The difficulty of this site is its mixture. Helices on the target present several acidic side chains close to lysines, with tyrosines and isoleucines between them, so a binder has to pair charges correctly while also covering greasy and aromatic surface. The target is a sigma-70 family RNA polymerase sigma factor from Clostridium, possibly a single domain of it, and the binder is a nanobody. Every structure and every binding result described here is a computed prediction, not a measurement.

Target sequence: MSSRIKDKKIENIVSMYYADMQNAEAYESKVRYYNENKHRMKRDFTKEIQDIKEIVSEIRFKNKHLEEIINSLAPEEKKYVELKYKCKFSVTQIEDKMYIKDRSYYRIRKKILNHLDSALYLN

Starting nanobody sequence: QVQLQESGGGLVQAGGSLRLSCAASGRPLKLYAMGWFRQAPGKEREFVTAISQLGFSTNYADSVKGRFTISRDNAKNTAYLQMNSLKPEDTAVYYCAGGLLAGSPDPDSYSYWGQGTQVTVSS

Here is the predicted structure of the unmutated complex.
């Protein structure tokens, strides 16, 4: 597998991680909505809440390993990963927000992609 | 791991209807967002529609809006694709897919795939 193809695969994996975690958060917000409104609506939401908890548990369990890897990154590297893959900022926007230039940007990117490659056993 | 099996394909005249089923085994379907994709000979796989884990949201390709309806019955561990007003260009192998990200038109968002069912629409 070429380095460029592997890098894109890793980037997709990280992007999907943040999308999955946002989906889990949306479901957790739904639980709060049910709890806050159950008396007004005069309904028992116990089954719906339990189903949501099972869905959230599945999402978080499947993403647990990647979460641990991301949480182990140095603070600047963690900030890069969030800006790039969660917020989806451009190179220029990330450089501005991190107070770095191209050389530091691509050094950080390369270091992160190599770390993720090794930790995920994509070889 | 969830296993998915499509059924309900066949030959139908233009203007007709078919209902496809996607039965899940091994794990509860409610844990997964479900998608339908199709592939005609010599063409790339194409997104058709998707539905979230509990059915709160759906997404439809423009080419099928108003004609196709995705649904799910989590108690029966089955997702459905109702196809109405069928056209010859709907002819394809139809695949159901399961993933954690709701509503995604991207096949890379789906981890589990059925083997496909042939739908042929004659003029």
């Amino acid at each position: 597998m070429s380095s460029r193809i592997k890098d894109k695969k890793i980037e997709n994996i990280v992007s999907m991680y943040y999308a999955d975690m946002q989906n889990a958060e949306a479901y957790e917000s739904k639980v709060r909505y049910y709890n806050e409104n159950k008396h007004r609506m005069k309904r028992d939401f116990t089954k719906e809440i339990q189903d949501i908890k099972e869905i959230v548990s599945e999402i978080r369990f499947k993403n647990k390993h990647l979460e641990e890897i991301i949480n182990s990154l140095a603070p600047e590297e963690k900030k890069y990963v969030e800006l790039k893959y969660k917020c989806k900022f451009s190179v220029t926007q990330i450089e501005d927000k991190m107070y770095i230039k191209d050389r530091s940007y691509y050094r950080i990117r390369k270091k992160i992609l190599n770390h993720l490659d090794s930790a995920l056993y994509l070889n | 791991q969830v296993q998915l099996q499509e059924s309900g394909g066949g030959l139908v005249q233009a203007g007709g209807s078919l209902r496809l089923s996607c039965a899940a085994s091994g794990r509860p379907l409610k844990l997964y967002a479900m998608g339908w994709f199709r592939q005609a000979p010599g063409k790339e796989r194409e997104f058709v529609t998707a539905i979230s884990q509990l059915g709160f949201s759906t997404n439809y390709a423009d080419s099928v809006k108003g004609r196709f309806t995705i649904s799910r019955d989590n108690a029966k561990n089955t997702a459905y694709l109702q196809m109405n007003s069928l056209k010859p260009e709907d002819t394809a192998v139809y695949y159901c897919a399961g993933g954690l990200l709701a509503g995604s038109p991207d096949p890379d968002s789906y981890s589990y795939w059925g083997q496909g069912t042939q739908v042929t629409v004659s003029s």

Residues are numbered sequentially along each chain, not by an antibody scheme. In the starting model, CDR1 of the nanobody supplies charge: R27 forms a salt bridge with target E58, and K30 does so with D51 and E54, although K30 also lies near the like-charged K47. Beside them, L31 rests against E54 and E58. In CDR2, Q53 hydrogen-bonds to Y27 and also contacts I55, L54 touches I55, and F56 covers K30 of the target. In CDR3, L100 sits against I59 and K62 while its backbone hydrogen-bonds to N23, L101 meets A19, and S111 and Y112 hydrogen-bond to K62. This design is the first reference, a term used below for the best design so far.

The first round makes one CDR3 substitution, L100I. It is predicted to be harmful, so the reference stays as it is. Isoleucine keeps the neighbors I59 and K62 and the backbone hydrogen bond to N23, and even adds contact with D20. The contacts therefore don't explain the loss; the different shape of an equally greasy side chain may fit this spot less well.

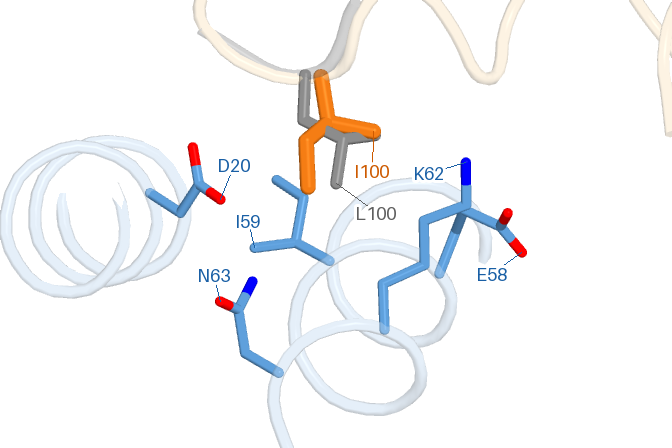
L100I in CDR3 of the nanobody, with target residues D20, E58, I59, K62 and N63; the old side chain is gray, the new one orange and the target blue. Dashes in these pictures mark polar contacts in a single prediction; the text goes by what most predictions agree on, which may be fewer bonds.

The next round combines L31S in CDR1 with L100F, S109D and S111R in CDR3. The set scores far below the reference and is dropped. The model no longer places the binder reliably, so there are no new contacts to read. Serine gives up the greasy surface of L31, and arginine brings positive charge to where S111 met K62, which may both hurt, but four changes made together can't be separated.

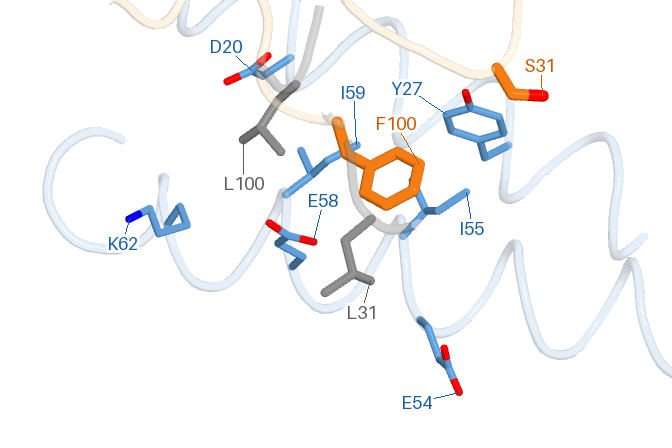
L31S and L100F in the nanobody, shown near target residues D20, Y27, E54, I55, E58, I59 and K62.

L101F follows, again in CDR3. It is predicted to bind more tightly than the reference and replaces it. Leucine touches only A19, whereas phenylalanine reaches both A19 and N23, probably because the ring is larger. Nearby, L100 gains contact with D20, and the backbone of Q53 gains a hydrogen bond to Y27.

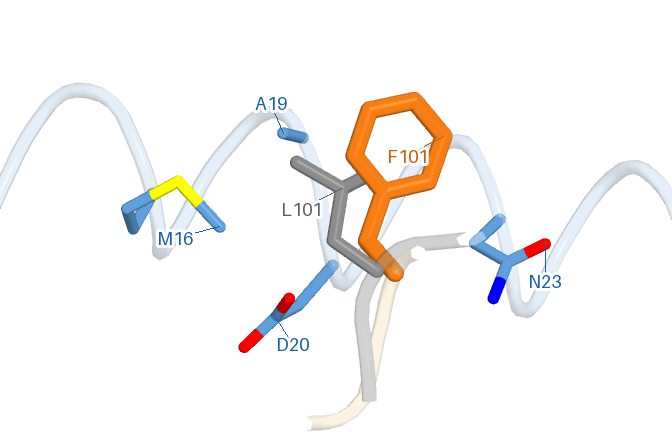
L101F in CDR3, with target residues M16, A19, D20 and N23.

On that new reference, one round tests R27A and K30R in CDR1, S52Y in CDR2 and L100T in CDR3. Together they are predicted to diminish binding severely, and the reference stands. The binding pose becomes uncertain. R27A removes the positive charge that paired with E58, which is a plausible cost, while K30R retains its charge. The round cannot say how much each of the four contributes.

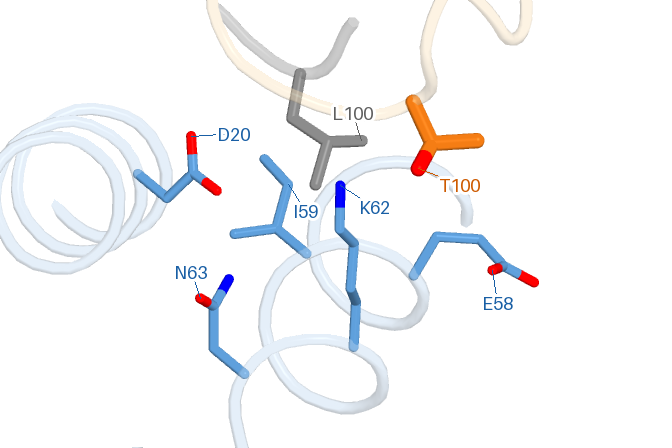
L100T in CDR3, with target residues D20, E58, I59, K62 and N63.

K30F is then tried alone. It is expected to be a much weaker binder, and the reference is kept. K30 had salt bridges to both D51 and E54. Phenylalanine carries no charge to answer those two acids, which likely accounts for the loss of a dependable pose.

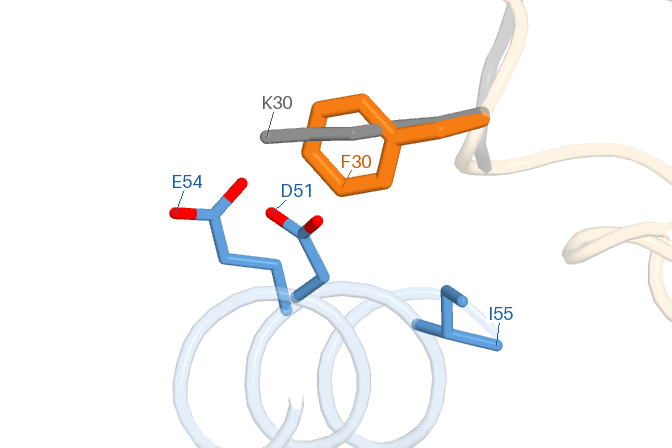
K30F in CDR1, laid onto the earlier design's pose, with target residues D51, E54 and I55.

D108L, in CDR3, is predicted to be harmless: it scores about level with the reference, which is not replaced. Both the aspartate and the leucine only graze N12 of the target. With so little contact on either side of the change, a small effect makes sense.

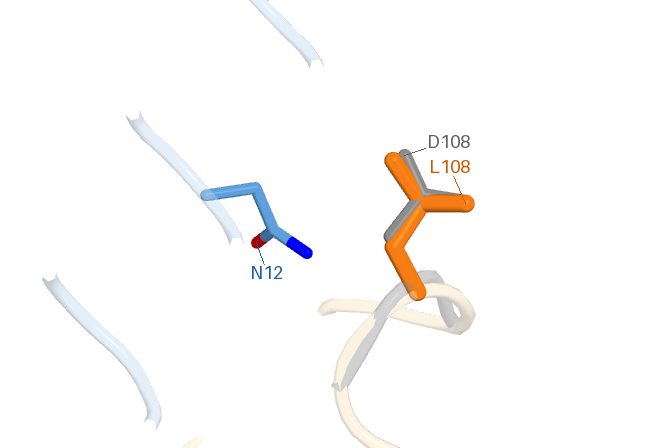
D108L in CDR3, with target residue N12.

L100V returns to the center of CDR3. It scores below the reference and is not carried forward. Valine still meets D20, I59 and K62, adds E58, and keeps the backbone hydrogen bond to N23. However, Y112 loses its hydrogen bond to K62. Valine is also smaller than leucine, so it may fill the space less well, though the contact changes are modest.

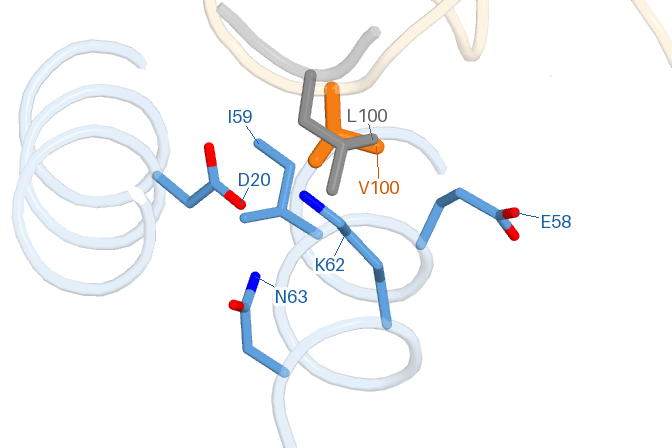
L100V in CDR3, with target residues D20, E58, I59, K62 and N63.

Q53M, in CDR2, is predicted to be very harmful, and the reference remains. Glutamine's side chain hydrogen-bonds to Y27 while also lying against Y27 and I55. Methionine is of similar size but lacks the polar amide, so the missing hydrogen bond is the likely problem. The model finds no reliable placement for this variant.

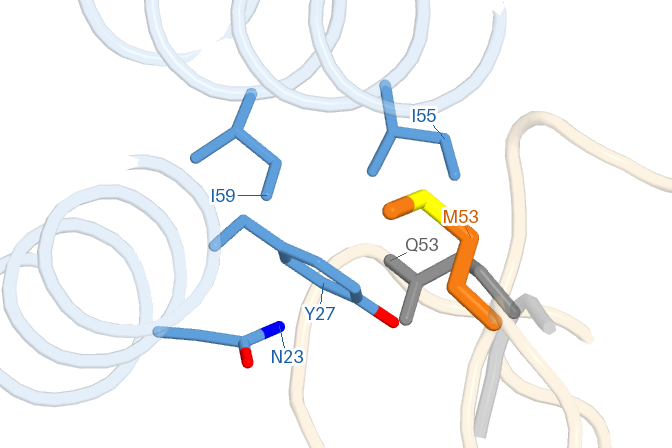
Q53M in CDR2, laid onto the earlier design's pose, with target residues N23, Y27, I55 and I59.

Another combined round brings together R27Y in CDR1 and L100V, F101Y and Y112F in CDR3. The combination is predicted to bind far more weakly, so all four are discarded. R27Y removes the charge that faced E58, and Y112F removes the hydroxyl from a residue that hydrogen-bonded to K62. Either loss could matter, but the pose is unreliable and the shares can't be assigned.

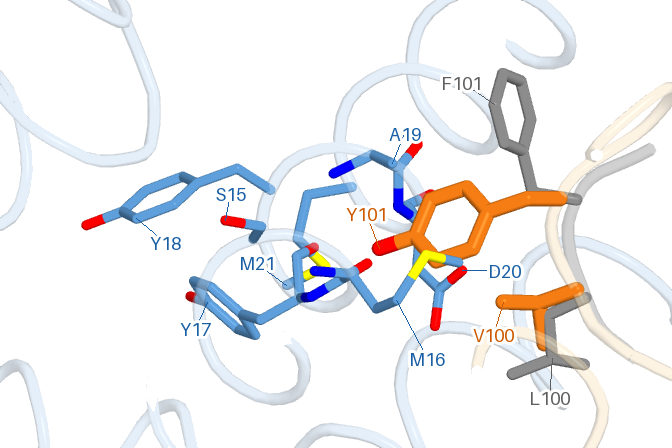
L100V and F101Y in CDR3, laid onto the earlier design's pose, with target residues S15, M16, Y17, Y18, A19, D20 and M21.

The following round joins L29F in CDR1, F56W in CDR2, and F101Q and P107S in CDR3. It scores far below the reference, which is retained. W56 now covers Y27 and I52 as well as K30, yet Q101 makes only glancing contact with M16, A19 and D20. Elsewhere, Y32 loses its hydrogen bond to E58, and Y112 loses its own to K62. Those lost polar links may outweigh the added aromatic surface, but no single substitution can be blamed. Neither residue 29 nor residue 107 has steady contact with the target.

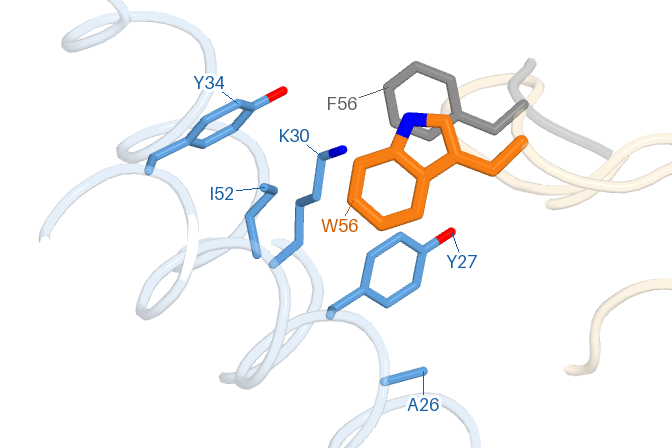
F56W in CDR2 from the combined round, with target residues A26, Y27, K30, Y34 and I52.

F56W is next made by itself. It is predicted to boost binding and becomes part of the new reference. Where phenylalanine covered only K30, tryptophan again spans Y27, K30 and I52. The larger aromatic surface is a reasonable explanation, and the result suggests that tryptophan was not what spoiled the previous combination.

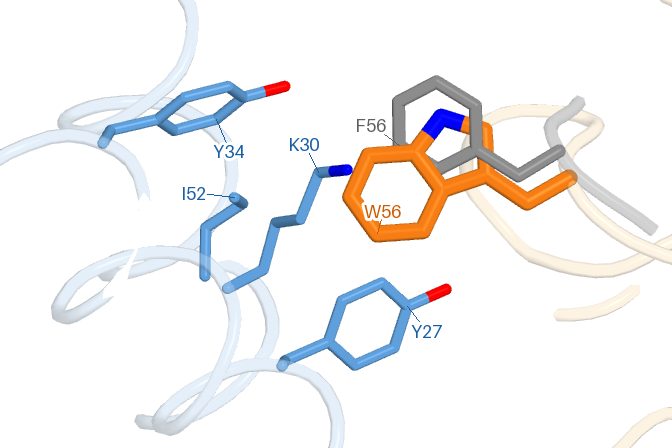
F56W in CDR2 as a single substitution, with target residues Y27, K30, Y34 and I52.

S52Y, also in CDR2, is expected to be a far weaker binder, leaving the reference unchanged. Serine lightly touches Y27; tyrosine adds only light contact with N23. Meanwhile Y32 no longer rests against E58, and W56 loses I52, though L54 gains it. The bulkier side chain perhaps disturbs its neighbors more than it helps.

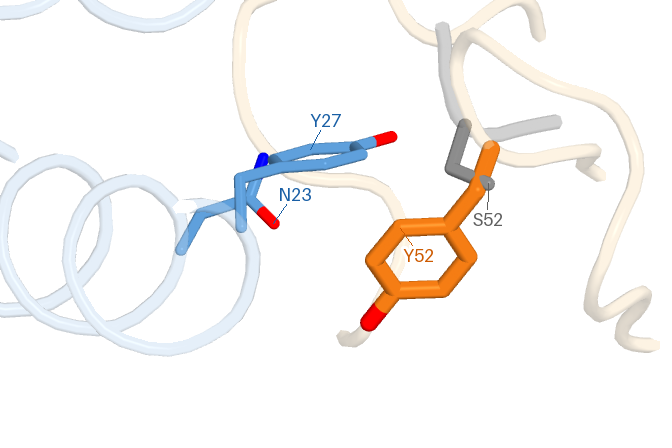
S52Y in CDR2, with target residues N23 and Y27.

L31H changes CDR1 at a position that lies against E54 and E58. It is predicted to be strongly harmful, and leucine stays in the reference. Histidine is more polar and offers less greasy surface, which may be what this position lacks. The pose is no longer dependable, so the replacement contacts are unknown.

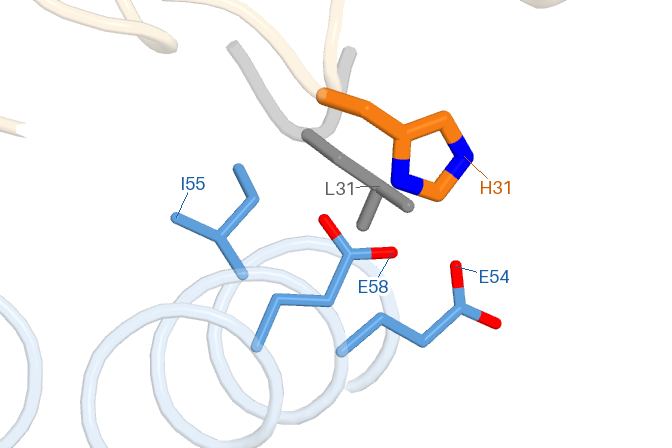
L31H in CDR1, with target residues E54, I55 and E58.

Y32M, one position further along CDR1, scores far below the reference and is rejected. Y32 both hydrogen-bonds to E58 and lies against it; M32 has no steady contact with the target at all. Methionine has no hydroxyl to form that bond. L100 also loses D20, and Y112 loses its hydrogen bond to K62.

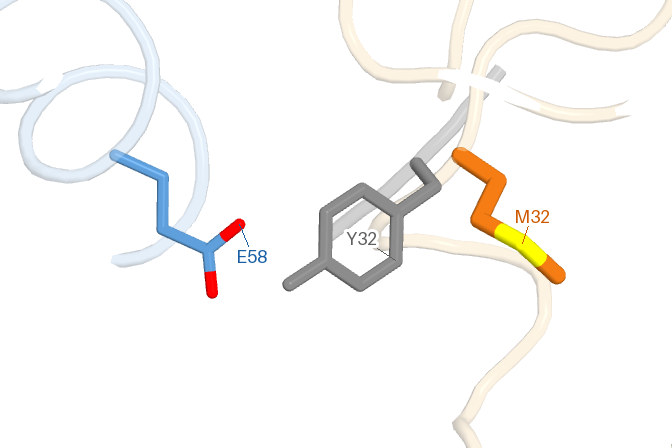
Y32M in CDR1, with target residue E58.

Q53I revisits CDR2. It is predicted to diminish binding greatly, and the reference is unaltered. As with methionine, a purely greasy side chain cannot replace the glutamine's hydrogen bond to Y27, and the pose again becomes unreliable.

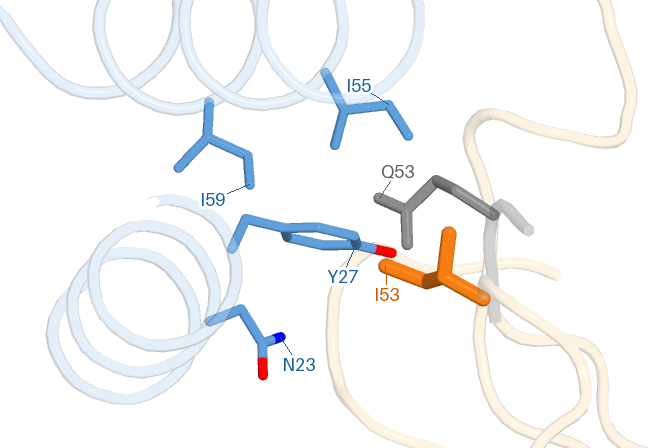
Q53I in CDR2, with target residues N23, Y27, I55 and I59.

Q53Y puts an aromatic side chain at the same position. This too is expected to bind much more weakly, so Q53 is kept. Tyrosine can form hydrogen bonds, so polarity alone is not enough here; its larger ring may not fit where the amide sat. No trustworthy pose is available to test that idea.

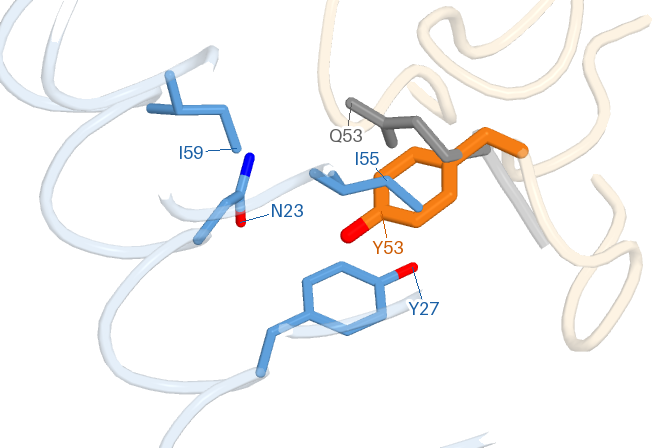
Q53Y in CDR2, with target residues N23, Y27, I55 and I59.

The last round combines M34I in CDR1 with F101Q, P107S and S109G in CDR3. It is predicted to be helpful, and all four substitutions enter the reference. Q101 keeps A19, gives up N23, and gains both contact and a hydrogen bond with D20, a good match for a polar amide. D108 now hydrogen-bonds to N12, while G109 has less contact with M16 than serine did. Q53 loses its backbone hydrogen bond to Y27 but keeps the one from its side chain. Residues 34 and 107 have no steady target contact before or after, and the gain belongs to the set, not to any one member.

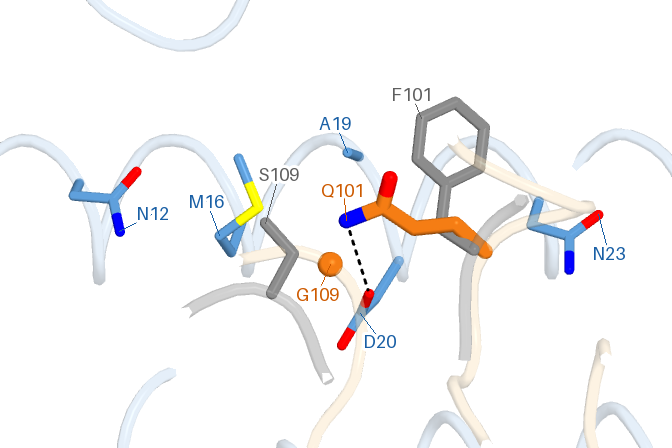
F101Q and S109G in CDR3, with target residues N12, M16, A19, D20 and N23.

This last design is the best overall, and it is predicted to bind far more tightly than the starting one. It differs from the start by M34I, F56W, L101Q, P107S and S109G.

Final nanobody sequence: QVQLQESGGGLVQAGGSLRLSCAASGRPLKLYAIGWFRQAPGKEREFVTAISQLGWSTNYADSVKGRFTISRDNAKNTAYLQMNSLKPEDTAVYYCAGGLQAGSPDSDGYSYWGQGTQVTVSS

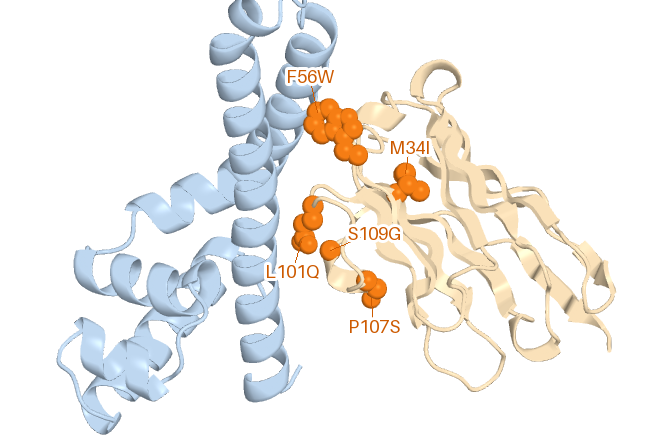
The whole final complex, with the target in pale blue, the binder in pale orange, and the side chains that differ from the start as orange spheres.

For this target, the predictions favor a CDR1 that answers the acidic helix face. Position 30 needs a positive charge for D51 and E54, since phenylalanine fails there alone; arginine was tried only in company. R27 pairs with E58, but its value was never tested separately. Position 31 favors leucine over histidine, and position 32 favors tyrosine, which can hydrogen-bond to E58, over methionine.

In CDR2, the predictions favor glutamine at 53 to hydrogen-bond with Y27: methionine, isoleucine and tyrosine all fare much worse. A broad aromatic side chain at 56 suits Y27, K30 and I52, while position 52 is better left small than given a tyrosine.

In CDR3, leucine at 100 is favored over isoleucine and valine, even though all three keep much the same contacts. Position 101 tolerates more than one solution: phenylalanine improves on leucine by itself, and glutamine works within the final set, where it reaches D20, but not in the earlier combination. What to avoid is removing charge or hydrogen bonds that face the target's acids and Y27, or adding bulk beside contacts that already work.